The starting design was a 75-residue helical minibinder directed against a CopG domain DNA-binding protein from Vulcanisaeta.

Target sequence: MSSSSSGSEESGEKKTVTIRGLNTDIYDRVSRLARETGTTIGEIVNEALRRYITTLENISKAIDNMIRAGDVVVISGVSSLTVTRADLETLDKPVVFKDMDELIFADDVNNDIIKSKVARIVNVNTVYVPKSVSTLLIASKSELVKKIVPR

Starting binder: SRHPFLEELSPENFQRLKKEYEERYPGFFEDDDDFEDFANDSLDAFFSGNPESVGGYRATFVYMMVLDILAKLLQ

Predicted starting complex, target first:
């Protein structure tokens, strides 16, 4: 009873999370699989979350480094932006599109201009791309993009 | 060989996961085998290390796949 009374955080390093509605049979099977990998379900979830969060922090640092090196222009602070081929060609540097609800690439935007002028798309709810644009190309430049819609 | 966590998903939950990805990211996967390969490879990569990418997809996409599989297993 007394070990928890130390000066350390009472919530400790771990927090028990109760998931209501979880089928106990499924929970037991997943727990057994976790034991077979030498760990617990909680540790697997914590590690997956930790790696996801660390990756997000690395994205922020990568963008900051690009800005400091003078390698990119960042466009942010707008809820919706339509981008044409001419817009991208006019800029001297590749663009990071960040923190938007909608990013709309016009019909004249093709794979070549995206390869050369779009550095990253970060934290955008919906990206609209012409059907002529490769979705894998957009995916390779996209972080935290909720939906990609061909049009 | 499929990863045990992927084998444990019900056929219904696997199809729901696939449909969610097809709706969010049309054209990312050429066919059902491509999707299953990515899901399996994401789990293998997660348990064997800290992947920078899998199959040309960035690490955030890989970890999202792992988290989505875990969520389906824990429903």
């Amino acid at each position: 009873m007394s070990s928890s009374s130390s000066g350390s955080e009472e919530s400790g390093e771990k927090k028990t999370v109760t998931i209501r509605g979880l089928n106990t049979d499924i929970y037991d099977r997943v727990s057994r699989l976790a034991r077979e990998t030498g760990t617990t379900i909680g540790e697997i979830v914590n590690e997956a979350l930790r790696r996801y969060i660390t990756t997000l922090e690395n994205i922020s640092k990568a963008i900051d480094n690009m800005i400091r090196a003078g390698d990119v222009v960042v466009i942010s602070g707008v809820s919706s932006l339509t981008v044409t081929r001419a817009d991208l060609e006019t800029l001297d540097k590749p663009v990071v599109f960040k923190d938007m609800d909608e990013l709309i690439f016009a019909d004249d935007v093709n794979n070549d201009i995206i390869k050369s002028k779009v550095a990253r798309i970060v934290n955008v709810n919906t990206v609209y791309v012409p059907k002529s644009v490769s979705t894998l190309l957009i995916a390779s430049k996209s972080e935290l993009v909720k939906k990609i819609v061909p049009r | 060989s499929r990863h045990p966590f992927l084998e444990e998903l019900s056929p219904e939950n696997f199809q729901r996961l696939k449909k969610e990805y097809e709706e969010r990211y049309p054209g990312f996967f050429e066919d059902d085998d491509d999707f299953e390969d990515f899901a399996n490879d994401s789990l293998d990569a997660f348990f064997s290390g800290n992947p920078e990418s899998v199959g040309g997809y960035r690490a955030t996409f890989v970890y999202m796949m792992v988290l989505d599989i875990l969520a389906k297993l824990l429903q």

Binder helices 1, 3 and 4 lay against a largely hydrophobic helical surface of the target, between R29 and T55. Two binder loops, around Y25 and Y57, reached a second target region running from T135 to P150. All structures and effects on binding described here were computed, and none has been tested experimentally.

The first round made the change T60L in binder helix 4, and predicted affinity decreased sharply. Threonine had rested against target Y52 and T55 and hydrogen-bonded to E143. The leucine variant could not be placed reliably, possibly because a larger, wholly nonpolar side chain fitted poorly at this partly polar site.

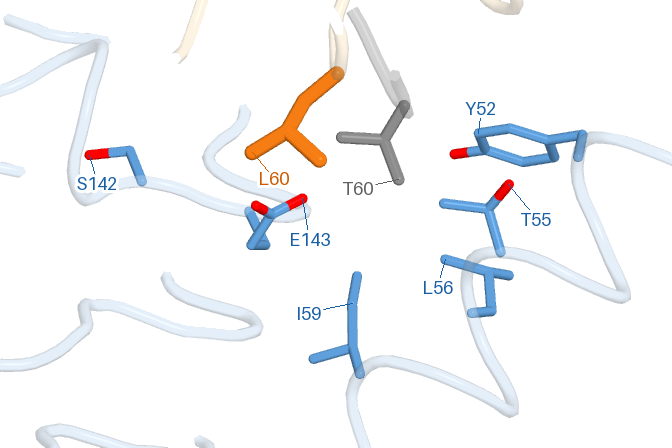
T60L overlaid on the earlier pose, with the old side chain in gray, the new one in orange and target residues, including Y52, T55 and E143, in blue. These views use one predicted model apiece and draw its polar contacts as dashes; some don't hold up in repeat predictions, and the text doesn't count them.

P26L, in the loop after binder helix 2, was predicted to bind far worse. The proline had lain against target P150, and its replacement left the binding mode uncertain. Proline restricts the backbone, so it may also have held this loop in shape.

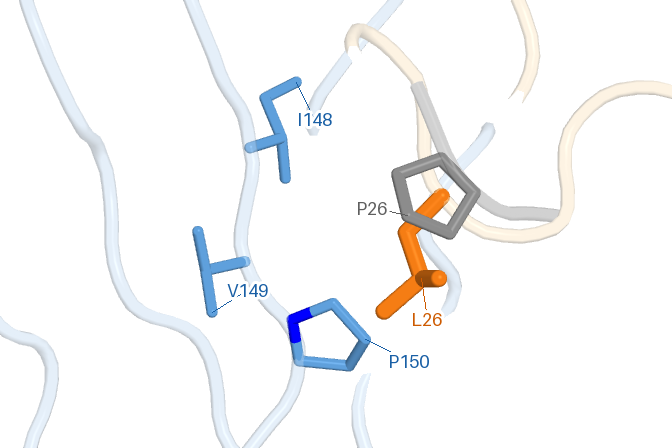
P26L superimposed on the earlier pose beside target I148, V149 and P150.

In helix 4, L67W was predicted to be highly damaging. Leucine had nestled among target A48, L49 and Y52, whereas tryptophan gave no dependable complex. The indole was probably too large for the space between the helices.

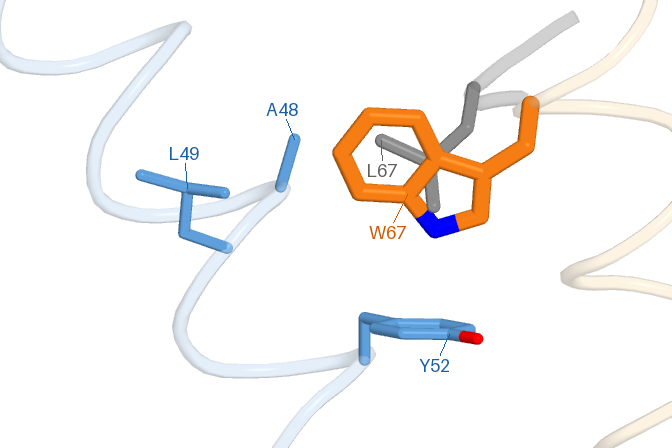
L67W with target A48, L49 and Y52.

Y57W, in the loop before helix 4, was predicted to diminish binding greatly. Tyrosine had made hydrophobic contact with target L136. Tryptophan kept the aromatic character, but the variant had no well-defined position, suggesting that the wider ring system was hard to accommodate.

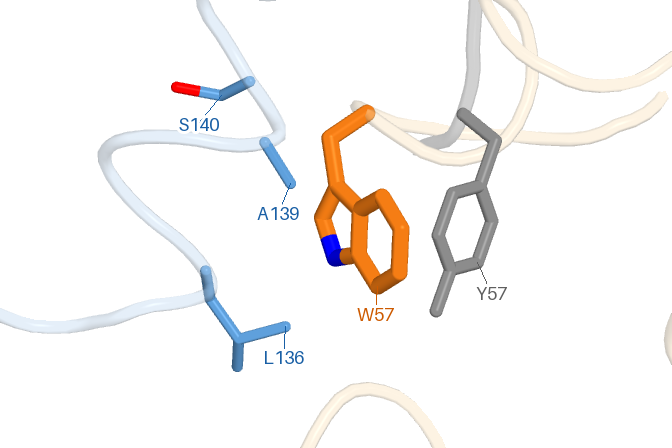
Y57W near target L136, A139 and S140.

With L67F, the binder was predicted to bind much more weakly. The leucine's fit against target A48, L49 and Y52 again gave way to an uncertain pose. Even a single flat ring seemed unsuitable here, and the starting design remained the baseline.

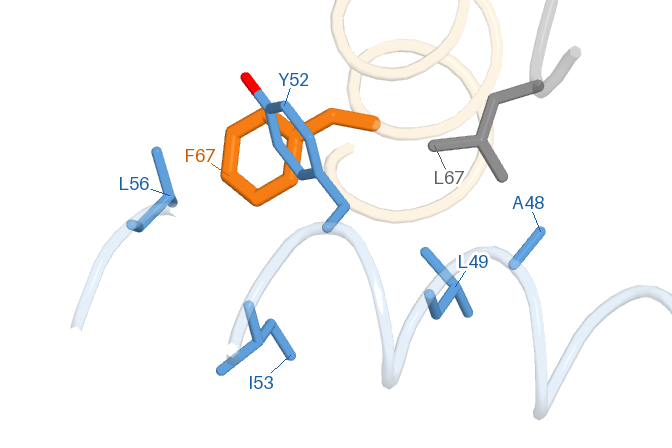
L67F laid over the earlier pose among target A48, L49, Y52, I53 and L56.

F61W, in helix 4, produced a large increase in predicted affinity and became the baseline. Phenylalanine had made no consistent contact with the target. Tryptophan packed against target A139 and I148 and hydrogen-bonded to the backbone at A139 and S142. Its greater reach and its ring NH, a donor that phenylalanine lacks, likely accounted for the gain. Hydrogen bonds from binder G49 to target R51 and from binder T60 to target E143 disappeared, so neither appeared essential.

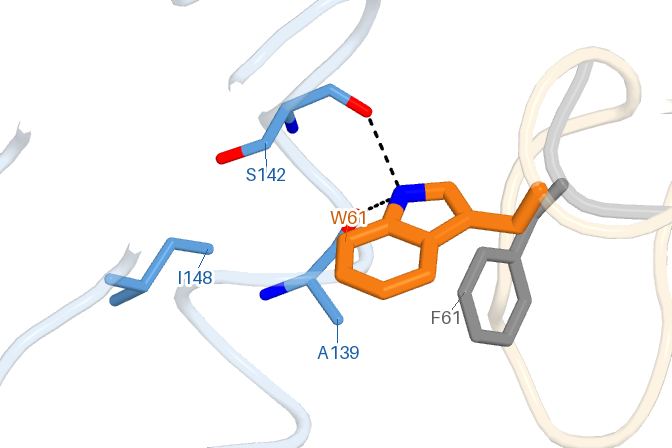
F61W with target A139, S142 and I148.

On this baseline, L67Y was predicted to bind far worse. No credible arrangement replaced the leucine's contacts with target A48, L49 and Y52. All three aromatic replacements had now fared badly, consistent with a site shaped for a smaller aliphatic side chain.

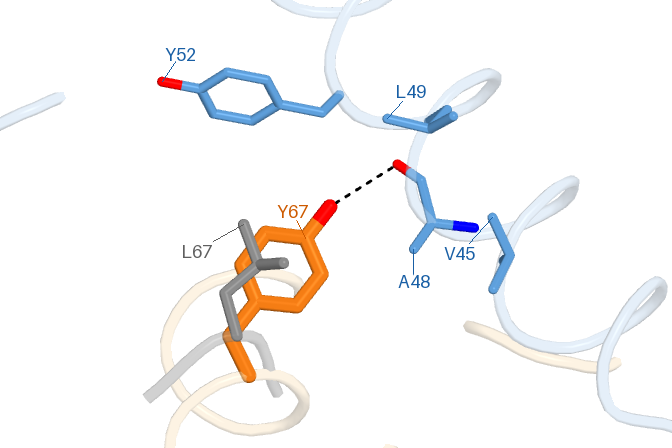
L67Y among target V45, A48, L49 and Y52.

Y63T, one turn away on helix 4, was predicted to be severely damaging. Tyrosine had spread across target R51, Y52 and T55, and without it the binder could not be docked with confidence. Threonine was probably too short to cover that surface, and it is also less favorable in helices.

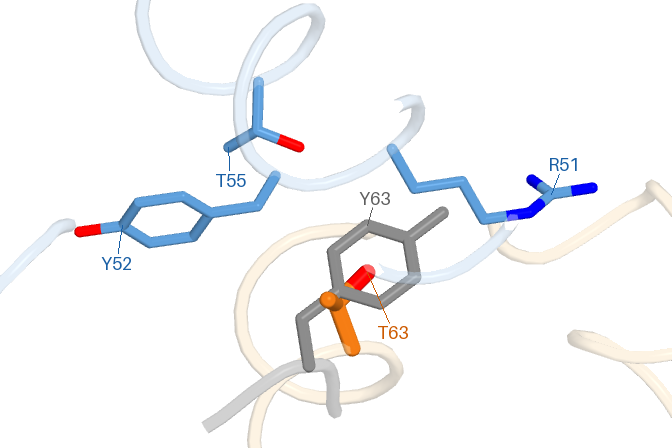
Y63T opposite target R51, Y52 and T55.

After the loop change Y57M, predicted affinity decreased. Tyrosine had rested on target L136 and A139 in the baseline, but methionine only grazed them, and binder R58 lost its packing against target S140. Together with the tryptophan result, this suggested that the tyrosine's shape mattered more than hydrophobicity alone.

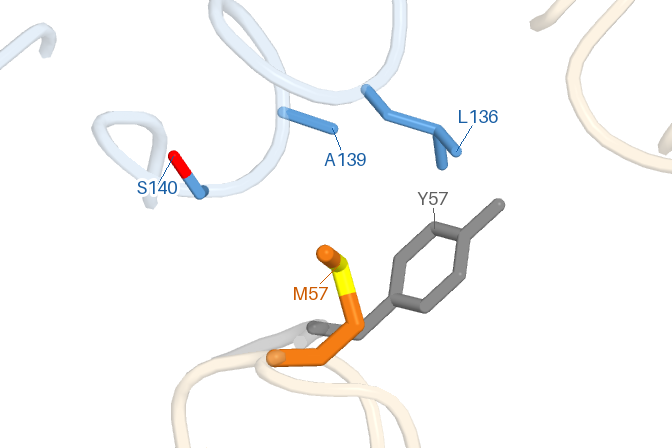
Y57M beside target L136, A139 and S140.

F5L, in helix 1, was predicted to boost binding and was carried forward alongside F61W. Phenylalanine had contacted target V30, L33 and I44, while leucine merely brushed I41. Elsewhere, binder G56 gained a backbone-to-backbone hydrogen bond with target S140. The sparser local contacts did not explain the improvement.

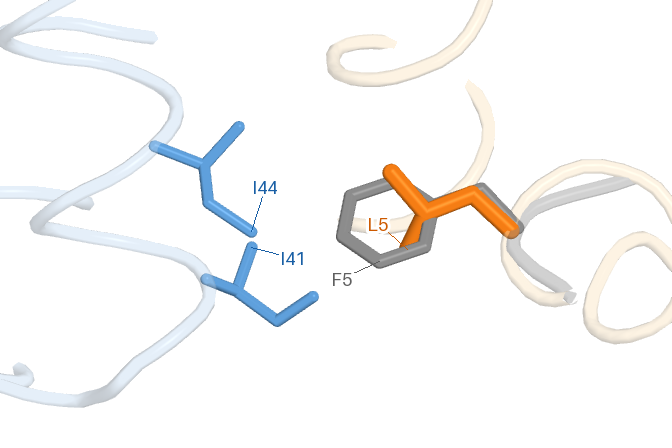
F5L near target I41 and I44, with the previous binder superimposed on the new pose.

The R58S variant, altered in the loop before helix 4, was predicted to bind more weakly. Arginine had formed a salt bridge with target E143, hydrogen-bonded to the S140 backbone and leaned against R120, S140 and E143. Serine made only a hydrogen bond to E143. Binder T60 gained contacts with target T55, L56 and E143, but binder G56 lost its hydrogen bond and binder Y63 its contact with target T55. The arginine's reach apparently outweighed any repulsion from the positively charged target R120.

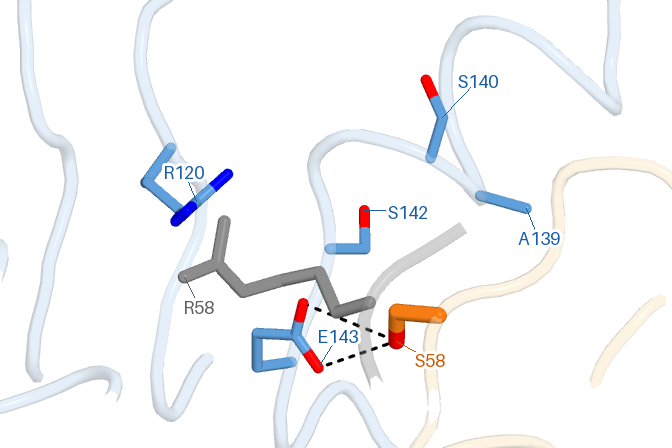
R58S with target R120, S140 and E143.

F28L, in the loop after helix 2, was predicted to be advantageous and joined the baseline. Both side chains touched target T135 and A139, but leucine exchanged I148 for L136 and may have fitted the target helix more comfortably. Binder E8 also gained packing against target R29. However, binder G56 and R58 lost contacts with target S140, as did binder Y57 with target A139, so the explanation remained tentative.

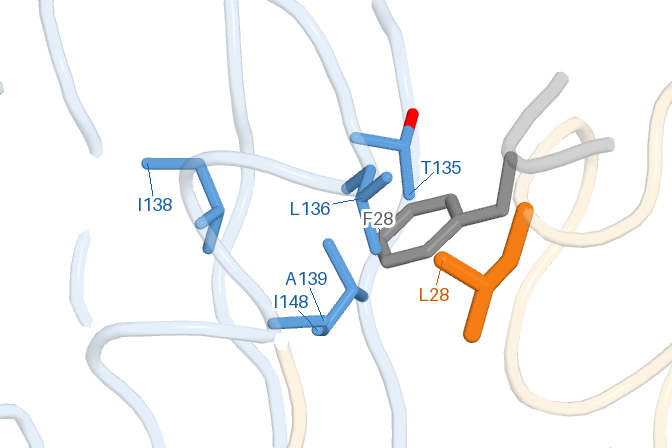
F28L among target T135, L136, A139 and I148.

E8Y, in helix 1, was predicted to diminish binding. Tyrosine preserved the packing against target R29 and L33 but lost the salt bridge and backbone hydrogen bond to R29. Binder L74 also parted from target L22. A negative charge seemed a better partner for the target arginine than a neutral ring.

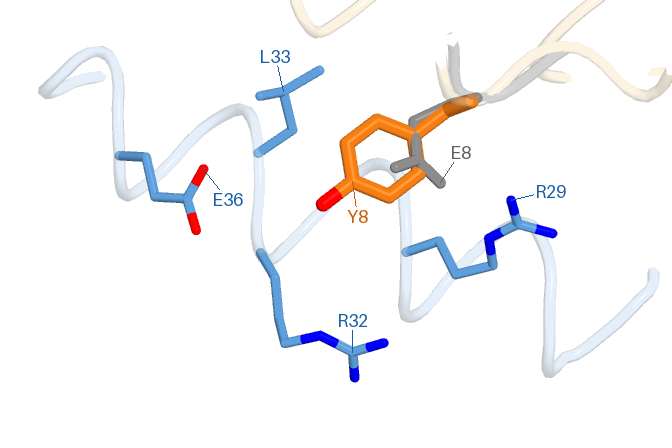
E8Y facing target R29, R32, L33 and E36.

With Y25K, just after helix 2, predicted affinity decreased steeply. Tyrosine had hydrogen-bonded to the backbone of target V145 and lain along K146, K147 and I148. The lysine variant yielded no trustworthy pose, perhaps because it removed the ring and its hydroxyl while bringing positive charge near the target lysines.

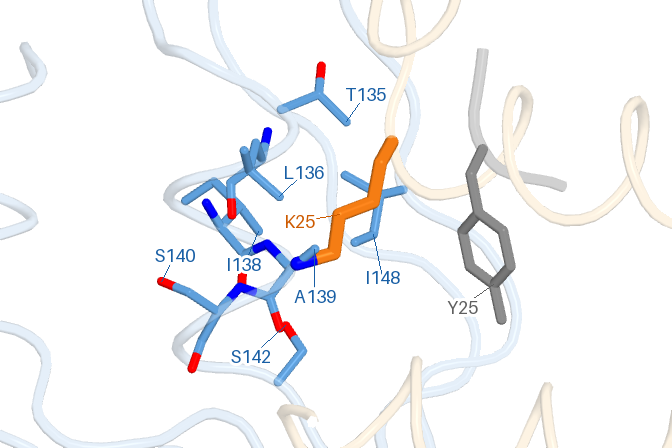
Y25K overlaid on the earlier pose near target T135, A139, S142 and I148.

Y25V was predicted to bind far worse as well. Of the tyrosine's contacts, valine kept only target I148. Binder L28 and L74 also lost their respective contacts with target A139 and L22. Since valine is neutral, the loss of the tyrosine's reach and hydrogen bonding offered a likelier shared explanation for both variants than charge.

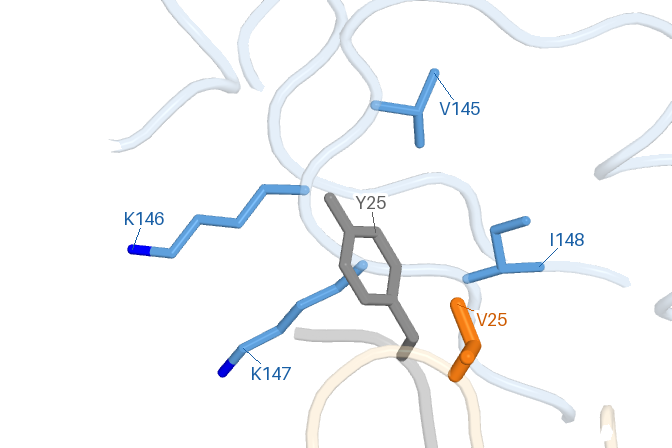
Y25V alongside target V145, K146, K147 and I148.

Y63L, in helix 4, was predicted to be strongly damaging. The tyrosine's contacts with target R51, Y52 and T55 gave way to an unresolved binding mode. Leucine suits helices well, so this result and the threonine one pointed to a need for the broad tyrosine side chain itself.

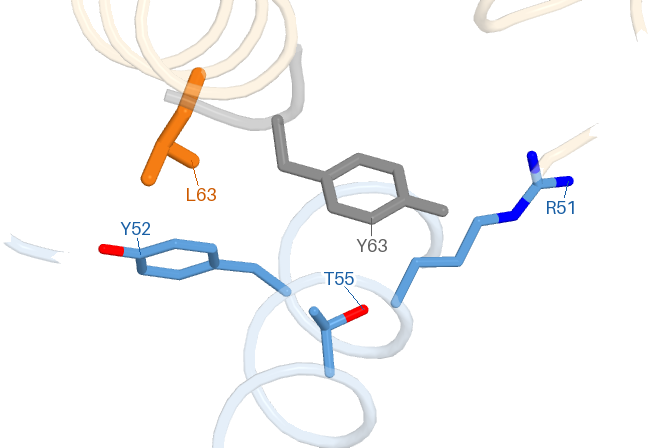
Y63L superimposed on the earlier pose against target R51, Y52 and T55.

The F46D variant, changed in helix 3, was predicted to bind much more weakly. Phenylalanine had covered target E47, A48 and R51, with its backbone hydrogen-bonded to R51. With aspartate, the binder had no reliable placement. Lost nonpolar surface and repulsion from target E47 may have outweighed any attraction to R51.

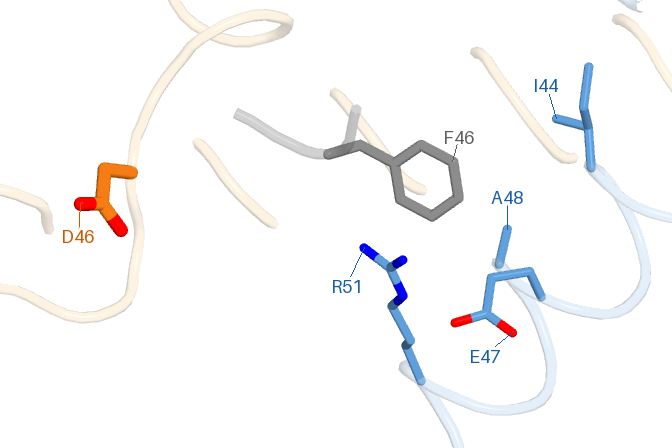
F46D laid over the earlier pose near target I44, E47, A48 and R51.

The best design in the series combined F5L, F28L and F61W, and it was predicted to bind far more tightly than the start, with a confidently modeled interface.

Final binder: SRHPLLEELSPENFQRLKKEYEERYPGLFEDDDDFEDFANDSLDAFFSGNPESVGGYRATWVYMMVLDILAKLLQ

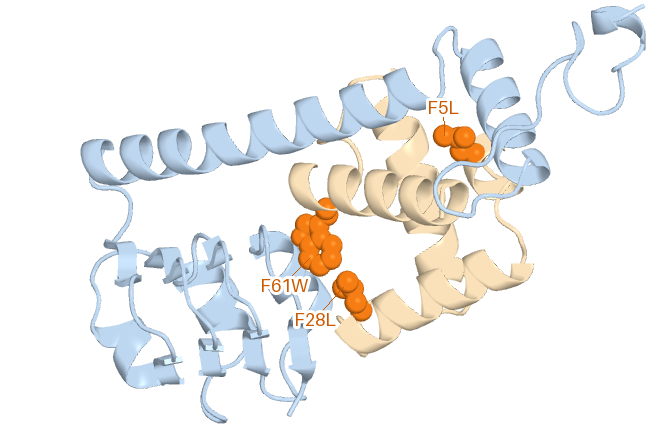
The final complex, with the target in pale blue, the binder in pale orange and the side chains that differ from the start as orange spheres.

Overall, the predictions favored a binder that covered the target's helical surface with closely fitted hydrophobic side chains and hydrogen-bonded to the backbone of its C-terminal region. On the helical surface, this meant aromatic rings at binder F46 and Y63, leucine at binder positions 5 and 67, a small threonine at 60, and an acidic residue at 8 facing target R29. In the C-terminal region, binder W61 and Y25 combined ring packing with hydrogen bonds to the target backbone, supported by the binder's rigid P26, aliphatic L28, aromatic Y57 and long, basic R58. The predictions argued against aromatic bulk at binder position 67, leucine at 26 or 60, tryptophan or methionine at 57, removal of the rings at 25, 46 or 63, and loss of the charged side chains at 8 or 58.